Side-chain replacements in a minibinder against a lytic transglycosylase domain

The target is a lytic transglycosylase domain-containing protein from Pseudomonadota.

Target sequence: MIDLPPASPPVAPYTAAINRETCVLQAAAHYRAHPDLVRAIIRTEKGTTGKVSYNKNGSFDMGLMQINSVHLTDFKKFNISRDMLVNNECLNIFIGTYLLRRGMLGTEDFWKGVGNYHSTTPEKNALYKQRVWENLKVIQGRK

Starting binder sequence: MTKKEAKKVIEENVKDDMDLYGYLLSGEPRDKKIFKKKLNKKTGENYTDEDVDKMVEVLFEMLE

Folding the sequences together gives this model.
């Protein structure tokens, strides 16, 4: 069962001053994803803490994992604001990893599940999962 | 299966096969069963659940 971060109290454990690598490892362990998959998604999204990217449909993508603003209504119920997702890198990693796993639970096809992080539209899903695979190979190949 | 043997299987059969790599990378019980079935079909071998568990262990030790 996948859990969201607690709605109350606030996400204080996720706001602690810790480095990105520790946050990736903790989020991956918590949501049962491989850390390299999380790293590959971060690389694919090309996001940075503080970054907001506007989409043609009026939505926007927030922070390191480029989390879409469509989720703000749901996350506001858990005291997770736009500013937190844009600016709190560790929280962004935890929420992004949660969304990744949620998309993966919707299918038995591993890579379709990864593509669901971006889109359930078959063409967009296929392009995204291929980009994630290519970045995963880059990460593995640097070893 | 030893770690050395598992690493060789991964290097030869898995690391460039997107589909197989994903199921091994997942590590979840259902995905390991899918991985085993696909790997045995690809290689003609009869790798066991224990062999797959070793391959998962080795893949996680190869973290970047």
């Amino acid at each position: 069962m996948i859990d969201l971060p607690p709605a109350s109290p606030p996400v204080a454990p996720y706001t602690a001053a810790i480095n990105r690598e520790t946050c990736v490892l903790q989020a991956a362990a918590h949501y049962r994803a491989h850390p390299d998959l999380v790293r590959a998604i971060i690389r694919t999204e090309k996001g940075t803490t503080g970054k907001v990217s506007y989409n043609k449909n009026g939505s926007f993508d927030m922070g390191l994992m480029q989390i879409n603003s469509v989720h703000l209504t749901d996350f506001k119920k858990f005291n997770i604001s736009r500013d937190m997702l844009v600016n709190n890198e560790c929280l962004n990693i935890f929420i992004g990893t949660y969304l990744l796993r949620r998309g993966m639970l919707g299918t038995e096809d591993f890579w379709k599940g990864v593509g669901n992080y971006h889109s359930t539209t078959p063409e967009k899903n296929a392009l995204y999962k291929q980009r994630v695979w290519e970045n995963l190979k880059v990460i593995q190949g640097r070893k | 299966m030893t770690k050395k043997e598992a690493k060789k299987v991964i290097e030869e059969n898995v690391k460039d096969d997107m589909d197989l790599y994903g199921y091994l990378l997942s590590g979840e019980p259902r995905d390991k069963k899918i991985f085993k079935k696909k790997l045995n079909k690809k290689t003609g071998e009869n790798y066991t659940d224990e062999d797959v568990d070793k391959m998962v262990e080795v893949l996680f030790e190869m973290l970047e």

All structures and binding effects here are computed, and would need confirming by experiment.

The predicted affinity conferred by replacing the binder's Met18 with Tyr and Leu59 with Gln trails that of the starting design, which remains the incumbent. Met18, on helix 2, nestles among the target's Trp111, Lys129, Gln130 and Trp133, with a backbone hydrogen bond to Trp111, while Leu59 makes no lasting contact. The variant cannot be placed reliably. A rigid ring may fit poorly where flexible methionine sits, though the two replacements are not separated.

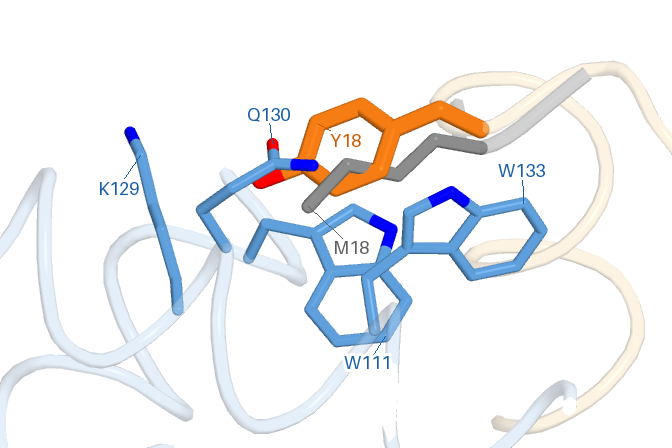
Binder Met18 to Tyr, with the old side chain gray, the new one orange, and target Trp111, Lys129, Gln130 and Trp133 blue. Here and below, any dashes link polar atoms that lie close in one sampled model; only those that persist from model to model count as bonds in the text.

The variant with Met62 to Trp and Glu64 to Gln is predicted to bind better, and becomes the incumbent. Both positions, at the binder's C-terminal end, only graze the target's Lys143 before and after. The gains appear elsewhere: binder Leu25 meets target Phe110, and binder Glu28 adds a salt bridge to target Arg101. Any effect therefore looks indirect.

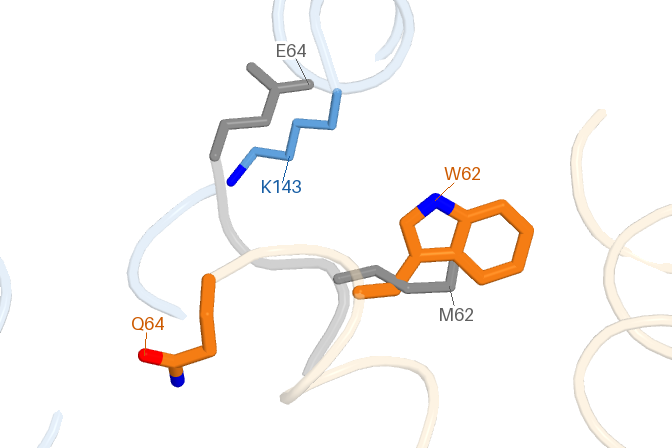
Binder Met62 to Trp and Glu64 to Gln near target Lys143, with the old binder laid onto the new pose.

Asp17 to Ala with Tyr21 to Phe is expected to weaken the complex greatly, and is dropped. Binder Asp17 only brushes target Trp133, but Tyr21 lies against the target's Trp133, Leu136 and Gln140 and hydrogen-bonds to Gln140. Losing that hydroxyl is a plausible cause, although there is no dependable model of the variant to check.

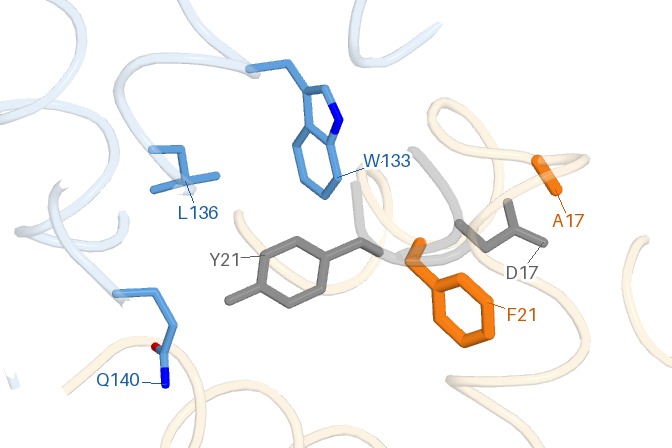
Binder Asp17 to Ala and Tyr21 to Phe beside target Trp133, Leu136 and Gln140.

Relative to the incumbent, Arg30 to Lys with Leu63 to Tyr is predicted to bind about the same, and is not kept. Tyr63 retains leucine's contacts with target His34 and Lys143, reaches target Asp36 and hydrogen-bonds to target Gln140. On helix 3, however, Lys30 gives up arginine's hydrogen bond to the target's Thr107 backbone and its packing against Glu108. The gain and loss may cancel.

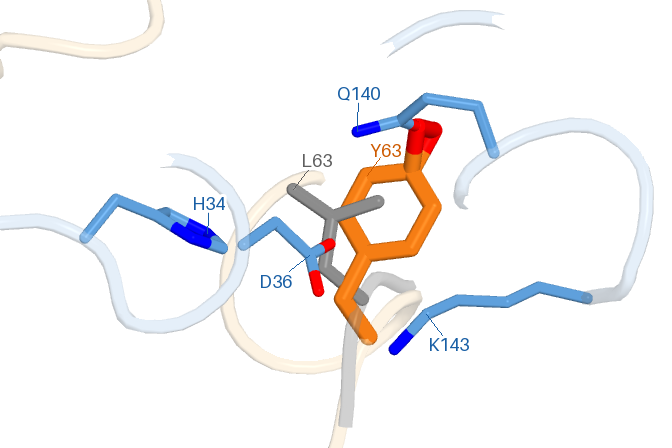
Binder Leu63 to Tyr among target His34, Asp36, Gln140 and Lys143.

The computed affinity with Gln64 to Glu roughly equals the incumbent's, so Gln64 stays. Only a glancing contact with target Lys143 disappears. Because this undoes half of the earlier successful pair at no evident cost, Trp62 was probably responsible for that gain.

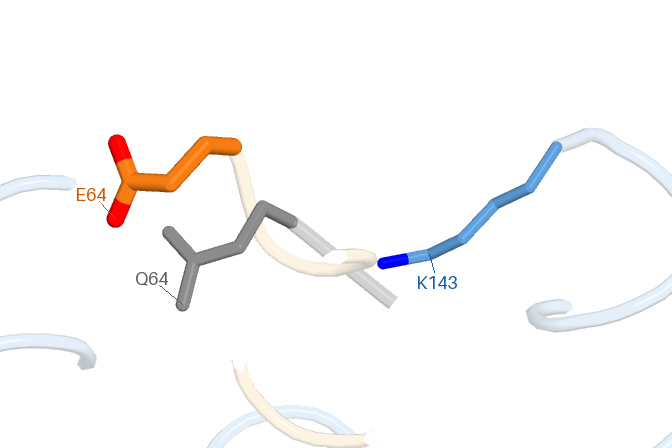
Binder Gln64 to Glu near target Lys143.

The variant with Met18 to Trp and Tyr21 to Arg is predicted to bind far worse. Both original side chains rest on target Trp133, and without them no convincing binding position emerges. Adding bulk at one site and charge at the other probably disrupts this largely hydrophobic patch.

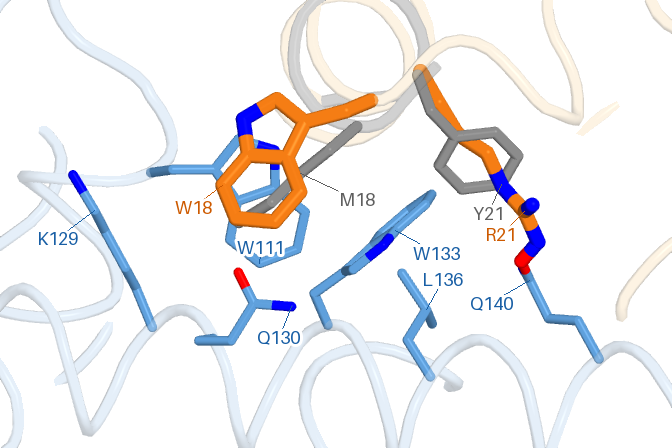
Binder Met18 to Trp and Tyr21 to Arg facing target Trp111, Trp133, Leu136 and Gln140.

Together, Asp17 to Arg, Met18 to His and Glu28 to Asp are expected to weaken the complex severely. Again the binder's placement is uncertain. Histidine is a polar substitute for the methionine between target Trp111 and Trp133, and aspartate may be too short to preserve the salt bridges to target Arg32 and Arg101. The blame cannot be assigned to any one of the three.

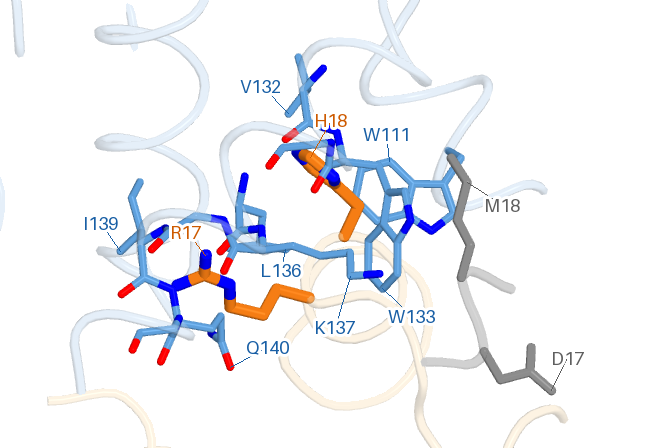
Binder Met18 to His and Asp17 to Arg, laid onto the earlier pose, near target Trp111, Trp133 and Lys137.

Against the incumbent, Glu28 to Leu with Thr48 to Ser is predicted to bind worse. Both are loop positions, and 48 has no regular contact either way. Leucine cannot pair with target Arg32 and Arg101, and the binder shifts: its Tyr21 leaves target Leu136 for Arg142, while its Arg30 and Phe60 lose their packing against target Glu108 and His34, respectively. The acid at 28 may help hold the orientation.

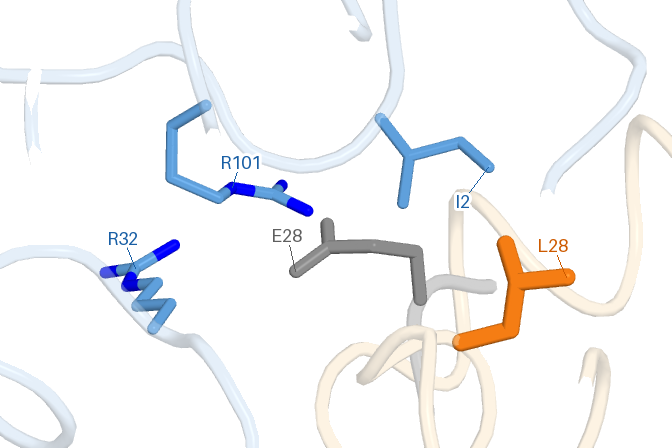
Binder Glu28 to Leu near target Ile2, Arg32 and Arg101.

The modelled affinity conferred by Lys15 to Asp and Phe60 to His exceeds the incumbent's, and both are carried forward. Lys15 only skimmed target Trp133 from its loop, whereas Asp15 makes a backbone hydrogen bond to target Lys137 and a salt bridge to Arg142. His60 rests on target His34, as phenylalanine did. The binder shifts, moving its Leu25 from target Phe110 to Leu136, breaking its salt bridge to target Arg101 and bringing its Asp19 close to target Asp109. An acid facing basic residues is an attractive explanation, but His60 may contribute.

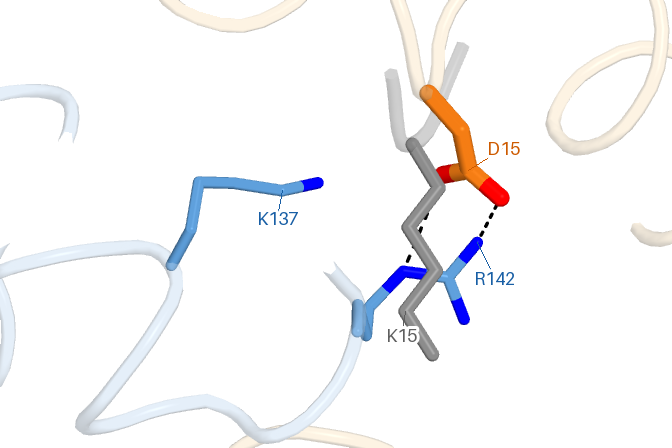
Binder Lys15 to Asp beside target Lys137 and Arg142.

The Met18 to Trp variant is predicted to bind worse. Tryptophan keeps methionine's partners, target Trp111, Lys129, Gln130 and Trp133, and the backbone hydrogen bond, though binder Tyr23 stops packing against target Glu108. The local contacts do not explain the loss; the large ring may simply fit less comfortably.

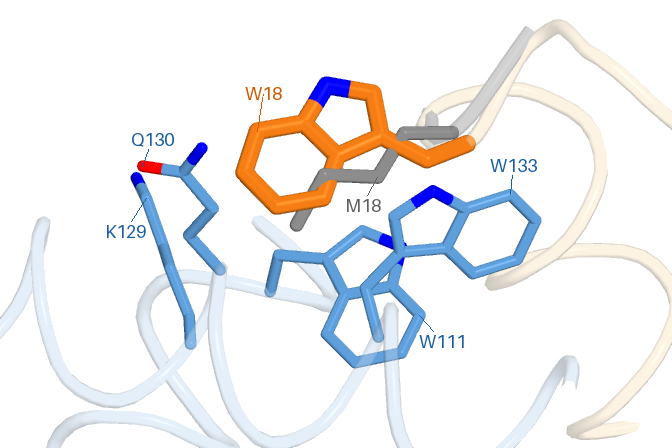
Binder Met18 to Trp among target Trp111, Lys129, Gln130 and Trp133.

Tyr23 to Lys is expected to weaken the complex greatly. This helix 2 tyrosine lies against target Glu108 and Phe110 and hydrogen-bonds to the backbone of both, while lysine scarcely reaches Glu108. A new salt bridge from binder Arg30 to target Glu108 does not compensate. Acidic as this stretch is, it seems to prefer a ring and hydroxyl here to a positive charge.

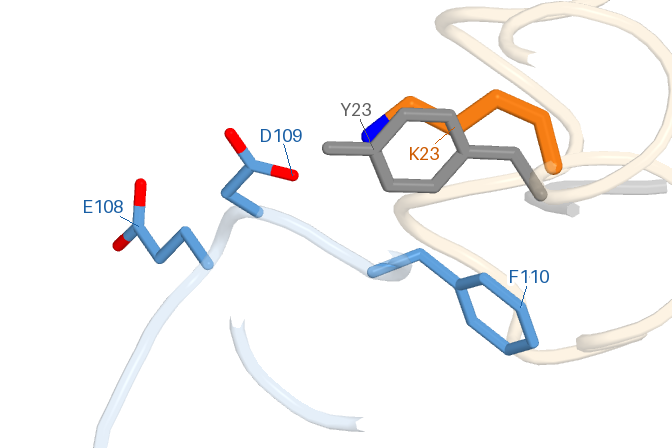
Binder Tyr23 to Lys beside target Glu108, Asp109 and Phe110.

Relative to the incumbent, Asp19 to Glu with Tyr23 to Lys is also predicted to bind far worse. Glu19 escapes the like charge of target Asp109 and brushes Trp111, but the tyrosine's contacts are gone again, as are the links from binder Glu28 to target Arg32 and from binder Arg30 to target Thr107. Any relief of repulsion is apparently too small to rescue Lys23.

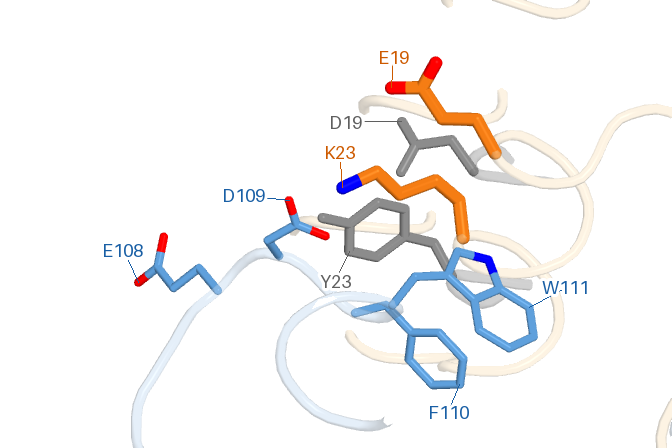
Binder Asp19 to Glu and Tyr23 to Lys near target Glu108, Asp109, Phe110 and Trp111.

The computed affinity with Asp19 to Phe falls far below the incumbent's. Locally the exchange looks good, trading an acid near target Asp109 for a ring against Trp111. But binder Tyr23 and Arg30 lose their hydrogen bonds to the target backbone at Phe110 and Thr107, respectively, suggesting that the added bulk unsettles more valuable contacts nearby.

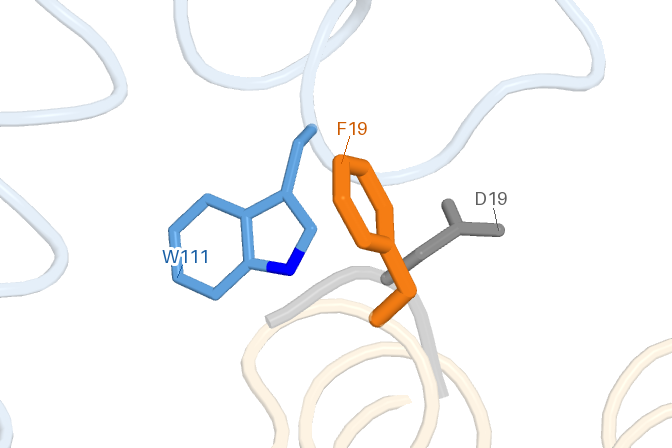
Binder Asp19 to Phe beside target Trp111.

The Leu24 to Ala variant is predicted to bind better, and takes over as incumbent. Neither side chain at this helix 2 position engages the target consistently. Binder Asp15 trades its salt bridge with target Arg142 for a backbone hydrogen bond, and binder Tyr23 and Trp62 lose packing against target Glu108 and Arg142, respectively. These changes do not account for the improvement.

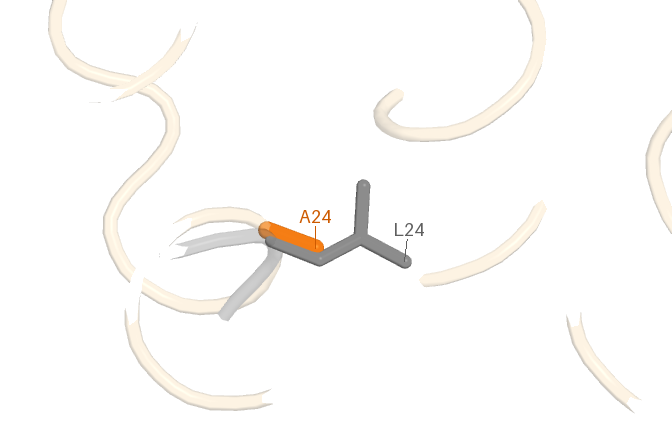
Binder Leu24 to Ala, with no target residue close enough to draw.

Val9 to Leu, Asn13 to Tyr and Trp62 to Gln are together expected to strengthen the complex, and all three are kept. Positions 9 and 13 lie on helix 1 and position 62 on helix 4, and none holds a target contact before or after. An effect on the binder's own fold is possible, but the interface offers no explanation.

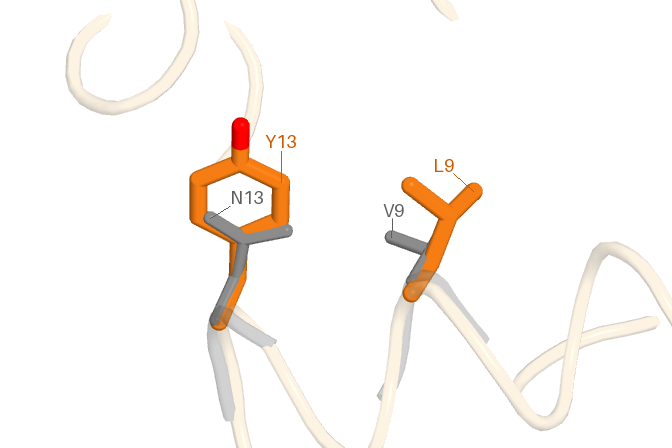
Binder Val9 to Leu and Asn13 to Tyr, with no target residue within drawing range.

Compared with this incumbent, Gly22 to Phe is predicted to bind far worse. Gly22 sits on helix 2 in light contact with target Phe110 and Trp111, and the variant finds no reliable docking position. There is probably no room for a ring where the helix passes so close.

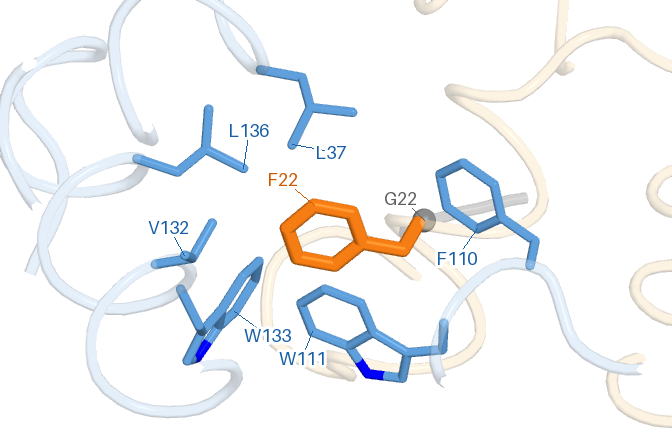
Binder Gly22 to Phe among target Leu37, Phe110, Trp111, Val132, Trp133 and Leu136.

The predicted affinity with Asp15 to Ser, Ala24 to Leu and Gln64 to Glu about matches that of the incumbent, which stays. Ser15 keeps the backbone hydrogen bond to target Arg142, positions 24 and 64 still lack stable contacts, and binder His60 settles against target His34. Neither the charge at 15 nor alanine at 24 looks essential here, although opposing effects could be hidden.

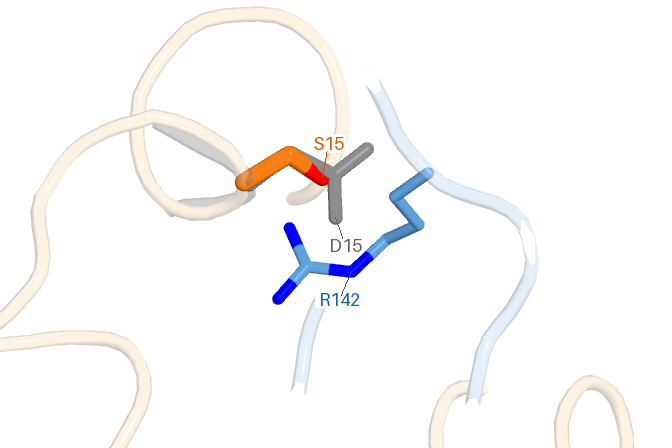
Binder Asp15 to Ser beside target Arg142.

The variant with Ser26 to Ala and Leu63 to Phe is predicted to bind worse. Ala26 touches target Phe110 as serine did. Phe63 keeps target Gln140 but leaves His34 for Arg142, and binder Tyr21 loses its packing against Gln140. The larger ring may disturb that tyrosine, though a cost from losing the serine hydroxyl cannot be excluded.

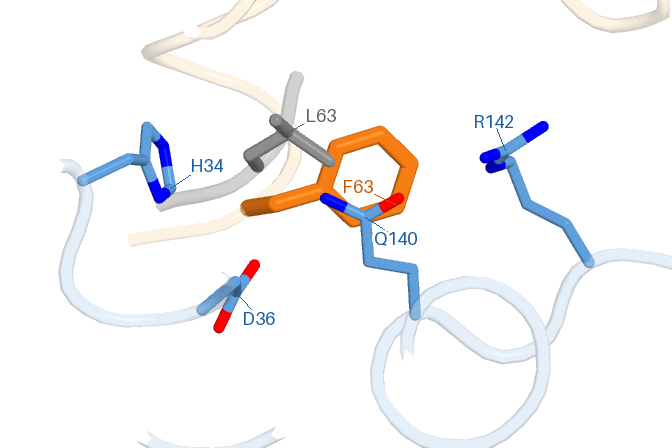
Binder Leu63 to Phe near target His34, Asp36, Gln140 and Arg142.

Tyr23 to Trp, Pro29 to Leu and Arg30 to Lys are expected to weaken the complex greatly. Trp23 spreads over target Glu108, Asp109 and Phe110 but lacks tyrosine's hydrogen bonds to the backbone. Leu29 loses proline's faint contact with target Arg32, and Lys30 lets go of target Thr107 and Glu108. Binder Lys37 gains a salt bridge to target Glu108, which seems a poor exchange for those hydrogen bonds.

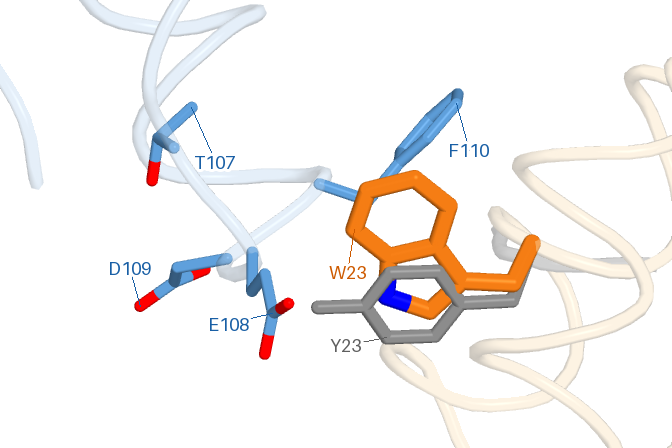
Binder Tyr23 to Trp beside target Thr107, Glu108, Asp109 and Phe110.

The best design is therefore the standing incumbent, which differs from the start by Val9 to Leu, Asn13 to Tyr, Lys15 to Asp, Leu24 to Ala, Phe60 to His, Met62 to Gln and Glu64 to Gln. It is predicted to bind far better than the starting design, with a confidently modelled interface.

Final binder sequence: MTKKEAKKLIEEYVDDDMDLYGYALSGEPRDKKIFKKKLNKKTGENYTDEDVDKMVEVLHEQLQ

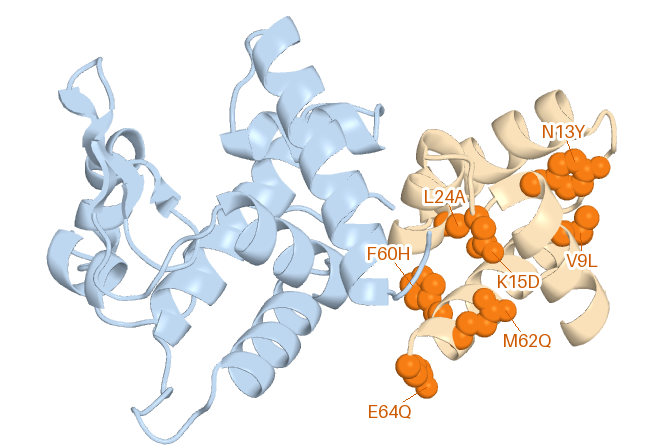
The final complex, with the target pale blue, the binder pale orange and side chains that differ from the start as orange spheres.

The predictions favor a binder that preserves the contact face of helix 2. That means flexible Met18 between target Trp111 and Trp133, Tyr21 against target Trp133, Leu136 and Gln140, tiny Gly22 beside target Phe110 and Trp111, and Tyr23 bonded to the target backbone at Glu108 and Phe110. Binder Leu25 and Ser26 extend this face. Around it, the models favor Glu28 paired with target Arg32, Arg30 reaching the target's Thr107 backbone, Leu63 against target His34 and Gln140, and a backbone hydrogen bond from position 15 to target Arg142. Several of these preferences rest on combined replacements.

The predictions argue against rings at binder positions 18, 19 and 22, lysine at 23, and giving up hydrogen bonds to the target backbone for extra packing or a new salt bridge. The computed gains come from the rim of the interface and from positions outside it, with the central side chains left as they are.